Biochemist: The target is a gammaproteobacterial molybdopterin synthase sulfur carrier subunit: MRKRAGKAETGVHKDNSITILFFAKLRDELGVAEYQMAVDDELQSISDVKERLVSQGVQWQNSLADSGVMCAVNQEMVADDAKVKSGDEVAFFPPVTGG

The starting nanobody, numbered sequentially, is: QVQLVESGGGSVQAGGSLRLSCAASGNLPSNYVAGWFRQAPGKEREGVAALITEYNITYYADSVKGRFTVSLDNAKNTVYLQMNSLKPEDTALYYCAANLRVTYSYLLGAEFVDYWGQGTQVTVSA

Structural biologist: None of these binders has been made or tested, so all structures and binding effects are predictions.

Biochemist: What's the predicted effect on binding of isoleucine in place of the binder's Asn31 and glycine in place of Ala34?

Structural biologist: Positive, and both CDR1 substitutions carry forward. The starting design has no reliable placement on the target, whereas Ile31 now rests against target Val96. Gly34 makes no lasting target contact, but the two effects can't be separated.

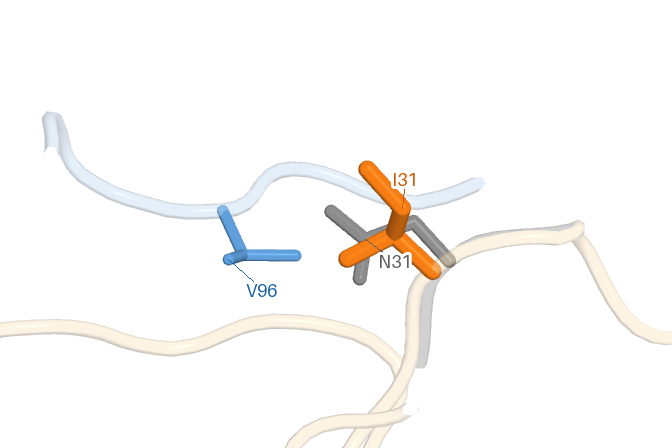
Isoleucine in place of Asn31 beside target Val96, with the old side chain gray, the new one orange and the target blue. Throughout, dashed lines are the polar contacts of just the one model drawn; the description keeps to bonds found in a majority of the models.

Biochemist: With leucine in place of Ile57, is predicted binding stronger or weaker than in the best design so far?

Structural biologist: Much weaker. Ile57 in CDR2 nestles against target Ala72, Met77 and Phe93, and with leucine no convincing complex emerges. The two are similarly hydrophobic, so this patch probably needs isoleucine's shape, branched close to the backbone.

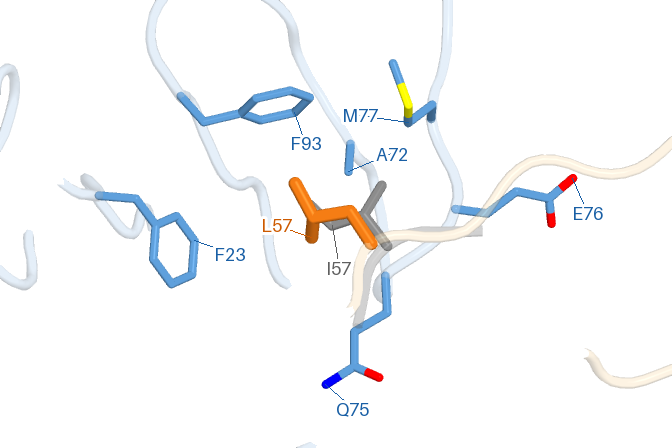
Leucine in place of Ile57, near target Ala72, Met77 and Phe93.

Biochemist: Hypothetically, would aspartate in place of Thr58 and glutamate in place of Tyr59 make binding worse or better?

Structural biologist: Far worse in the prediction, which can't place the binder reliably. Thr58 in CDR2 pairs its backbone with target Gln75 and Met77, while Tyr59 covers that methionine. Negative charges may be unwelcome beside this nonpolar side chain and the target's acidic Glu76.

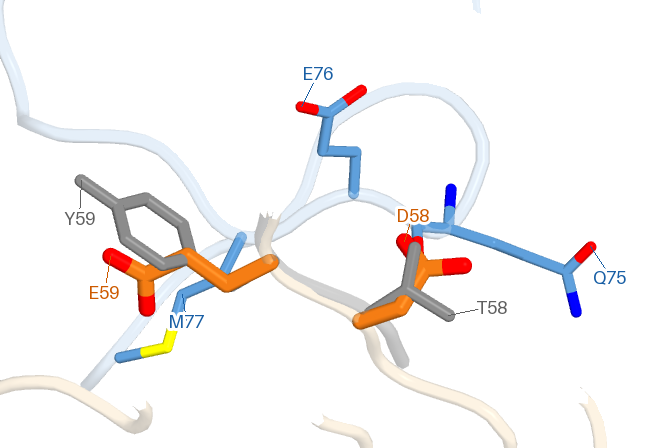
Aspartate and glutamate in place of Thr58 and Tyr59, overlaid on the earlier pose with target Gln75, Glu76 and Met77.

Biochemist: What effect is expected from glutamate in place of Ser105?

Structural biologist: Positive, so it stays. Neither residue at this CDR3 position holds a target contact. Elsewhere, binder Ile57 gains target Gln75 and binder Arg101 gains target Gly98, while binder Ile31 loses its packing on target Val96 and binder Leu100 its backbone hydrogen bond to target Gly98. That exchange doesn't clearly explain the gain.

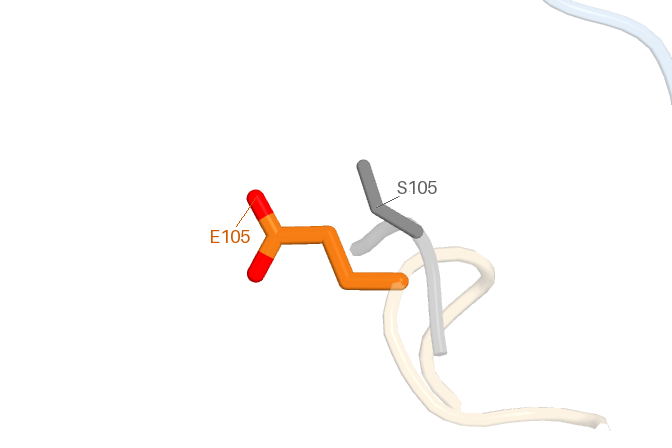
Glutamate in place of the binder's Ser105.

Biochemist: Is modelled binding stronger or weaker with lysine in place of Gly109?

Structural biologist: Stronger, and it joins the best design so far. This CDR3 position has no persistent target contact either way. Binder Arg101 and Val102 even lose their packing on target Gly98 and Met70, respectively, so the contacts offer no explanation.

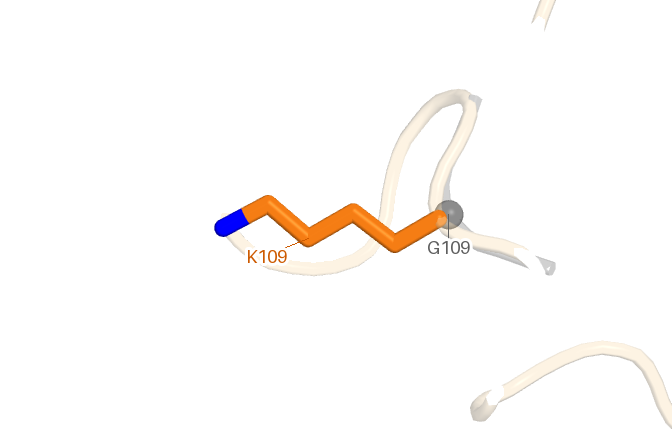
Lysine in place of the binder's Gly109.

Biochemist: Would phenylalanine in place of Tyr55 make predicted binding worse or better?

Structural biologist: Worse. Either ring at this CDR2 position lies against target Phe23 and Phe93. The variant even adds contacts, from binder Ile31, Asn56 and Ile57 to target Val96, Gln75 and Phe23, respectively. Tyrosine's hydroxyl seems to matter, though the contacts don't show why.

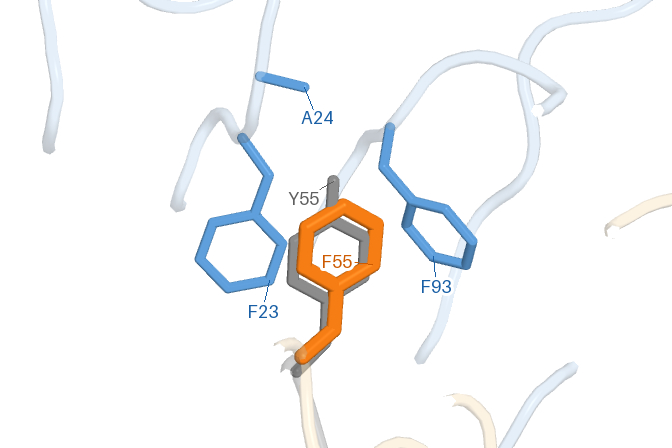
Phenylalanine in place of Tyr55, with target Phe23, Ala24 and Phe93.

Biochemist: What's the computed effect of asparagine in place of Tyr55 together with isoleucine in place of Thr58?

Structural biologist: Strongly negative, leaving no trustworthy binding arrangement. Asparagine has no ring to offer target Phe23 and Phe93, and isoleucine lacks the hydroxyl that bonds to target Gln75's backbone. Either loss could contribute.

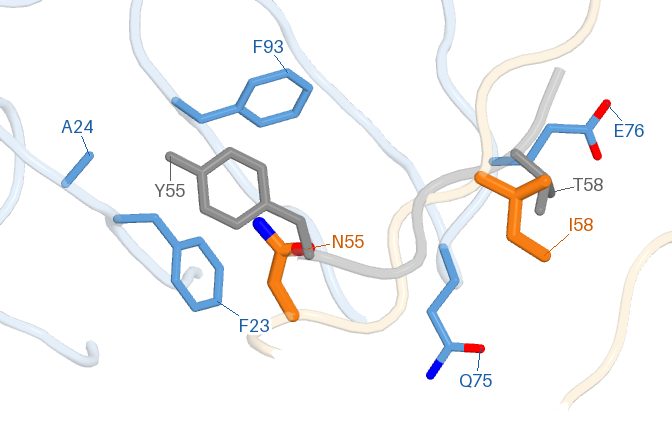
Asparagine and isoleucine in place of Tyr55 and Thr58, near target Phe23, Gln75 and Phe93.

Biochemist: Pick the word for phenylalanine in place of Val102: stronger or weaker?

Structural biologist: Neither; predicted binding is about equal, so valine stays in CDR3. The ring keeps valine's packing and backbone hydrogen bonding with target Val96 and also reaches target Met70, Phe93 and Pro95. Binder Tyr104 gains hydrogen bonds to the backbone of target Cys71 and Val78, yet these additions bring no clear advantage.

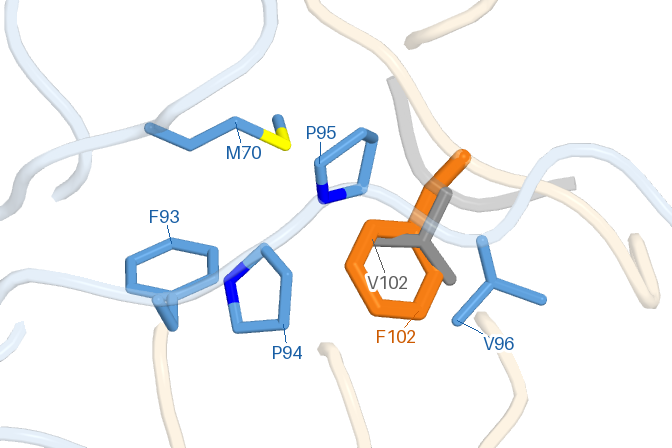
Phenylalanine in place of Val102, among target Met70, Phe93, Pro95 and Val96.

Biochemist: Would aspartate in place of Thr103 be expected to bind worse or better?

Structural biologist: Neither better nor worse, and threonine stays. This CDR3 residue only grazes target Met70, Pro95, Val96 and Thr97, and aspartate still brushes the methionine and proline. Binder Asn56 gains a hydrogen bond to target Gln75. So peripheral a position can probably accommodate a charge.

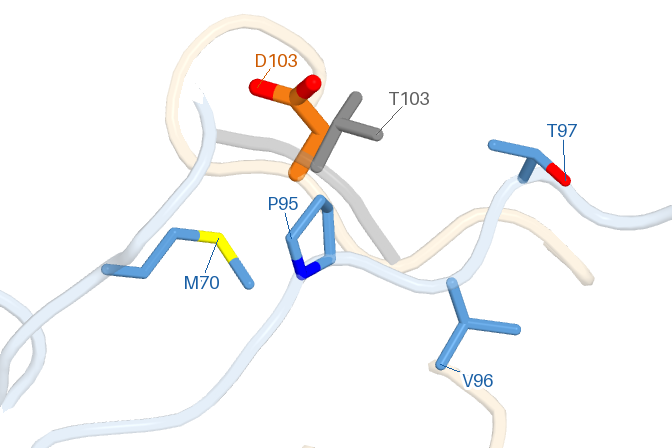
Aspartate in place of Thr103, with target Met70, Pro95, Val96 and Thr97.

Biochemist: What does phenylalanine in place of Ile31 do to predicted binding?

Structural biologist: The effect is strongly negative. Ile31 by now only skims target Val96, whereas phenylalanine presses against it, and binder Ile57 gains contact with target Glu76. The ring may be an awkward fit, but the contacts themselves don't explain the drop.

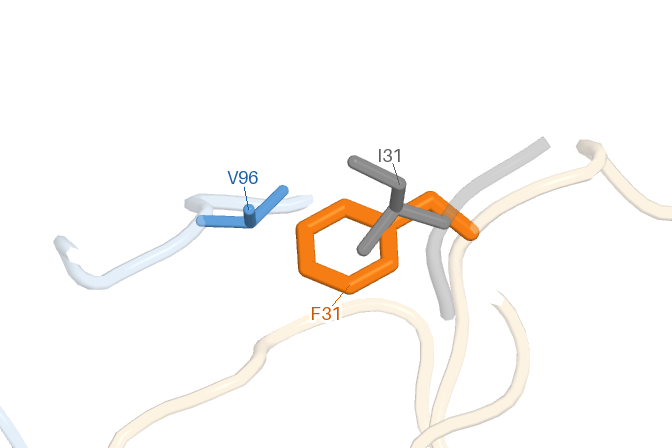
Phenylalanine in place of Ile31, beside target Val96.

Biochemist: Stronger or weaker with glutamine in place of Thr58?

Structural biologist: About equal in the prediction, so threonine remains. Glutamine loses the side-chain hydrogen bond to target Gln75 but preserves the backbone pairing with target Gln75 and Met77. That suggests the backbone matters more here than the hydroxyl.

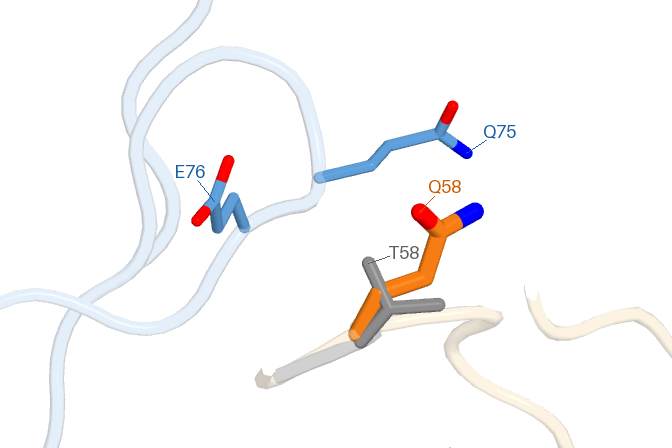
Glutamine in place of Thr58, with target Gln75 and Glu76.

Biochemist: Hypothetically, is leucine in place of Tyr55 worse or better?

Structural biologist: Predicted binding is far worse. Leucine still meets target Phe93 but loses target Phe23. Binder Ile31 and Leu100 regain their contacts with target Val96 and Gly98, while binder Arg101 loses target Thr97. Spanning both phenylalanines apparently takes an aromatic ring.

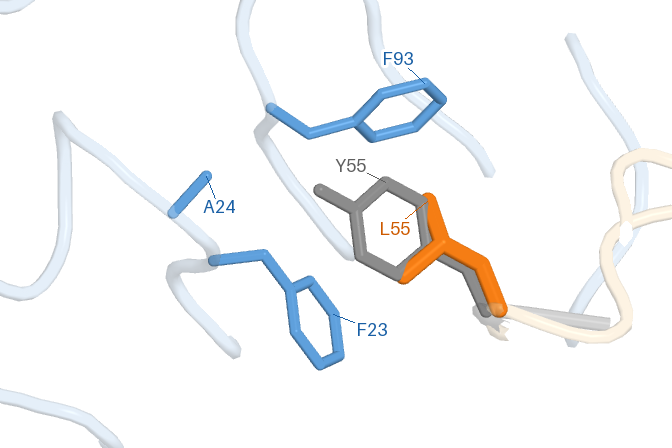
Leucine in place of Tyr55, with target Phe23, Ala24 and Phe93.

Biochemist: What's the modelled effect of glutamine in place of Arg101 plus glutamate in place of Val102?

Structural biologist: Strongly negative. Gln101 gives up arginine's contact with target Thr97, and Glu102 touches target Val96 without valine's backbone hydrogen bonding. Binder Tyr104 also trades target Met77 for Phe93. A charge in these nonpolar surroundings may be costly, though either substitution could be responsible.

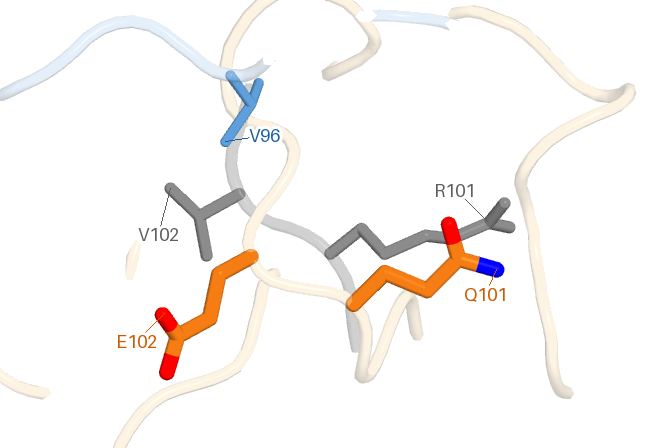
Glutamine and glutamate in place of Arg101 and Val102 near target Val96, with the old binder overlaid on the new pose.

Biochemist: With serine in place of Thr58 and isoleucine in place of Tyr59, is expected binding stronger or weaker?

Structural biologist: Weaker. Serine preserves the hydrogen bonds to target Gln75 and Met77, and isoleucine still touches that methionine, so no lost contact accounts for it. Perhaps a flat ring suits methionine better, but this pair can't establish that.

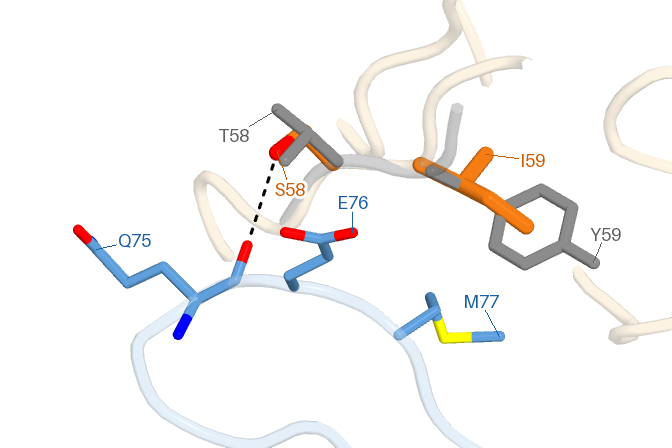
Serine and isoleucine in place of Thr58 and Tyr59, with target Gln75, Glu76 and Met77.

Biochemist: Would isoleucine in place of Leu107 make computed binding worse or better?

Structural biologist: Better, and it carries forward. Both residues sit against target Met77, but elsewhere in CDR3, Val102 regains target Met70 and Tyr104 forms hydrogen bonds to the backbone of target Cys71 and Val78. The different branching may help the loop settle.

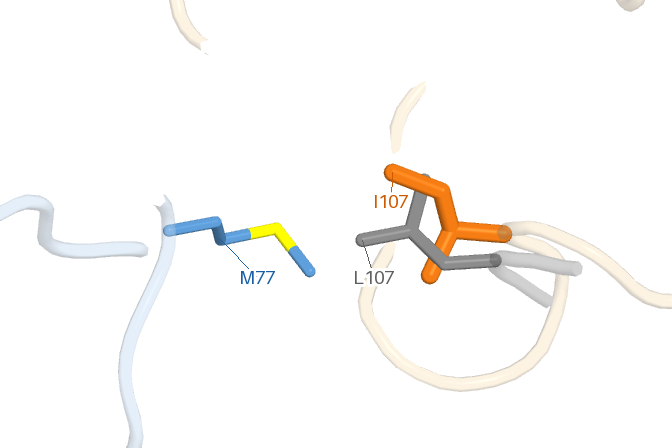
Isoleucine in place of Leu107, beside target Met77.

Biochemist: What effect is predicted for tyrosine in place of Ile31 with leucine in place of Val102?

Structural biologist: Negative. Tyr31 leans on target Val96, which isoleucine only grazes, and Leu102 keeps valine's contacts with target Met70 and Val96. A poorly tolerated ring at binder position 31 would fit the phenylalanine result, but leucine may contribute too.

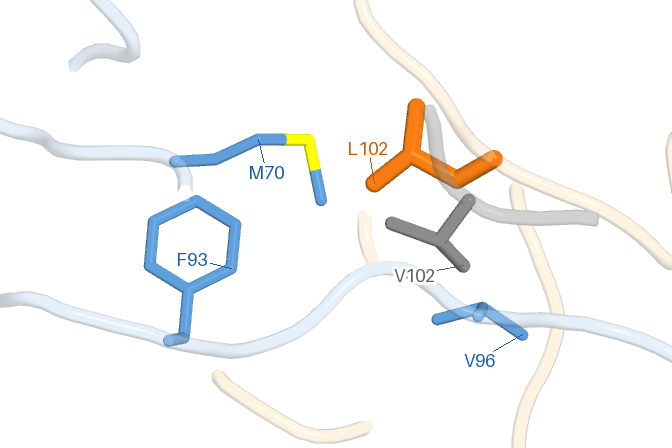
Leucine in place of Val102, with target Met70, Phe93 and Val96.

Biochemist: Stronger or weaker with serine in place of Ile57 and tryptophan in place of Val102?

Structural biologist: Predicted binding is much weaker, with no dependable placement. Small, polar serine probably can't replace isoleucine against target Ala72, Gln75, Met77 and Phe93, and tryptophan may crowd valine's site by target Met70 and Val96. Their separate shares are unknown.

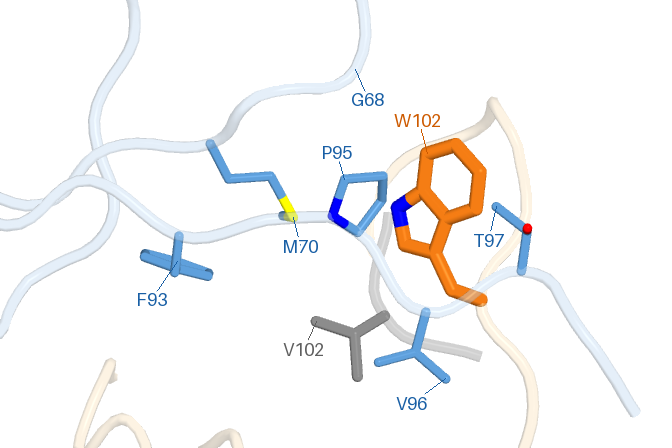
Tryptophan in place of Val102, overlaid on the earlier pose near target Met70, Phe93 and Val96.

Biochemist: Which design is best overall?

Structural biologist: The one carrying Ile31, Gly34, Glu105, Ile107 and Lys109. It has a confidently modelled interface and is predicted to bind far better than the start: QVQLVESGGGSVQAGGSLRLSCAASGNLPSIYVGGWFRQAPGKEREGVAALITEYNITYYADSVKGRFTVSLDNAKNTVYLQMNSLKPEDTALYYCAANLRVTYEYILKAEFVDYWGQGTQVTVSA

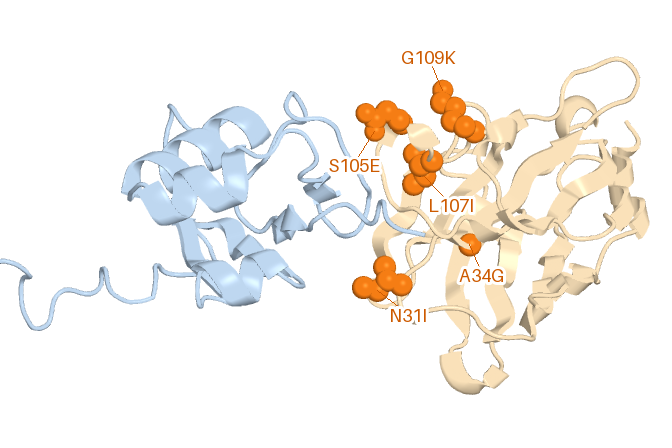
The whole final complex, with the target pale blue, the binder pale orange and side chains that differ from the start as orange spheres.

Biochemist: So what does this target want from a binder?

Structural biologist: The predictions favor well-shaped hydrophobic packing supported by backbone hydrogen bonds. In CDR2, that means tyrosine at 55 across target Phe23 and Phe93, isoleucine at 57 against target Ala72, Met77 and Phe93, and probably tyrosine at 59 over target Met77. Threonine or glutamine at 58 supplies the backbone pairing. Binder Ile52 also meets target Phe93, and framework Lys65 forms a salt bridge with target Glu76, though neither is varied here.

In CDR3, they favor valine or phenylalanine at 102 along target Val96 and isoleucine at 107 on target Met77, with Arg101 against target Thr97 and Tyr104 bonded to the target's backbone. Binder Glu105 and Lys109 help without steady target contact.

They argue against rings at binder position 31, against even conservative changes at 55 and 57, and, less certainly because those substitutions come in pairs, against acidic residues at 58, 59 and 102.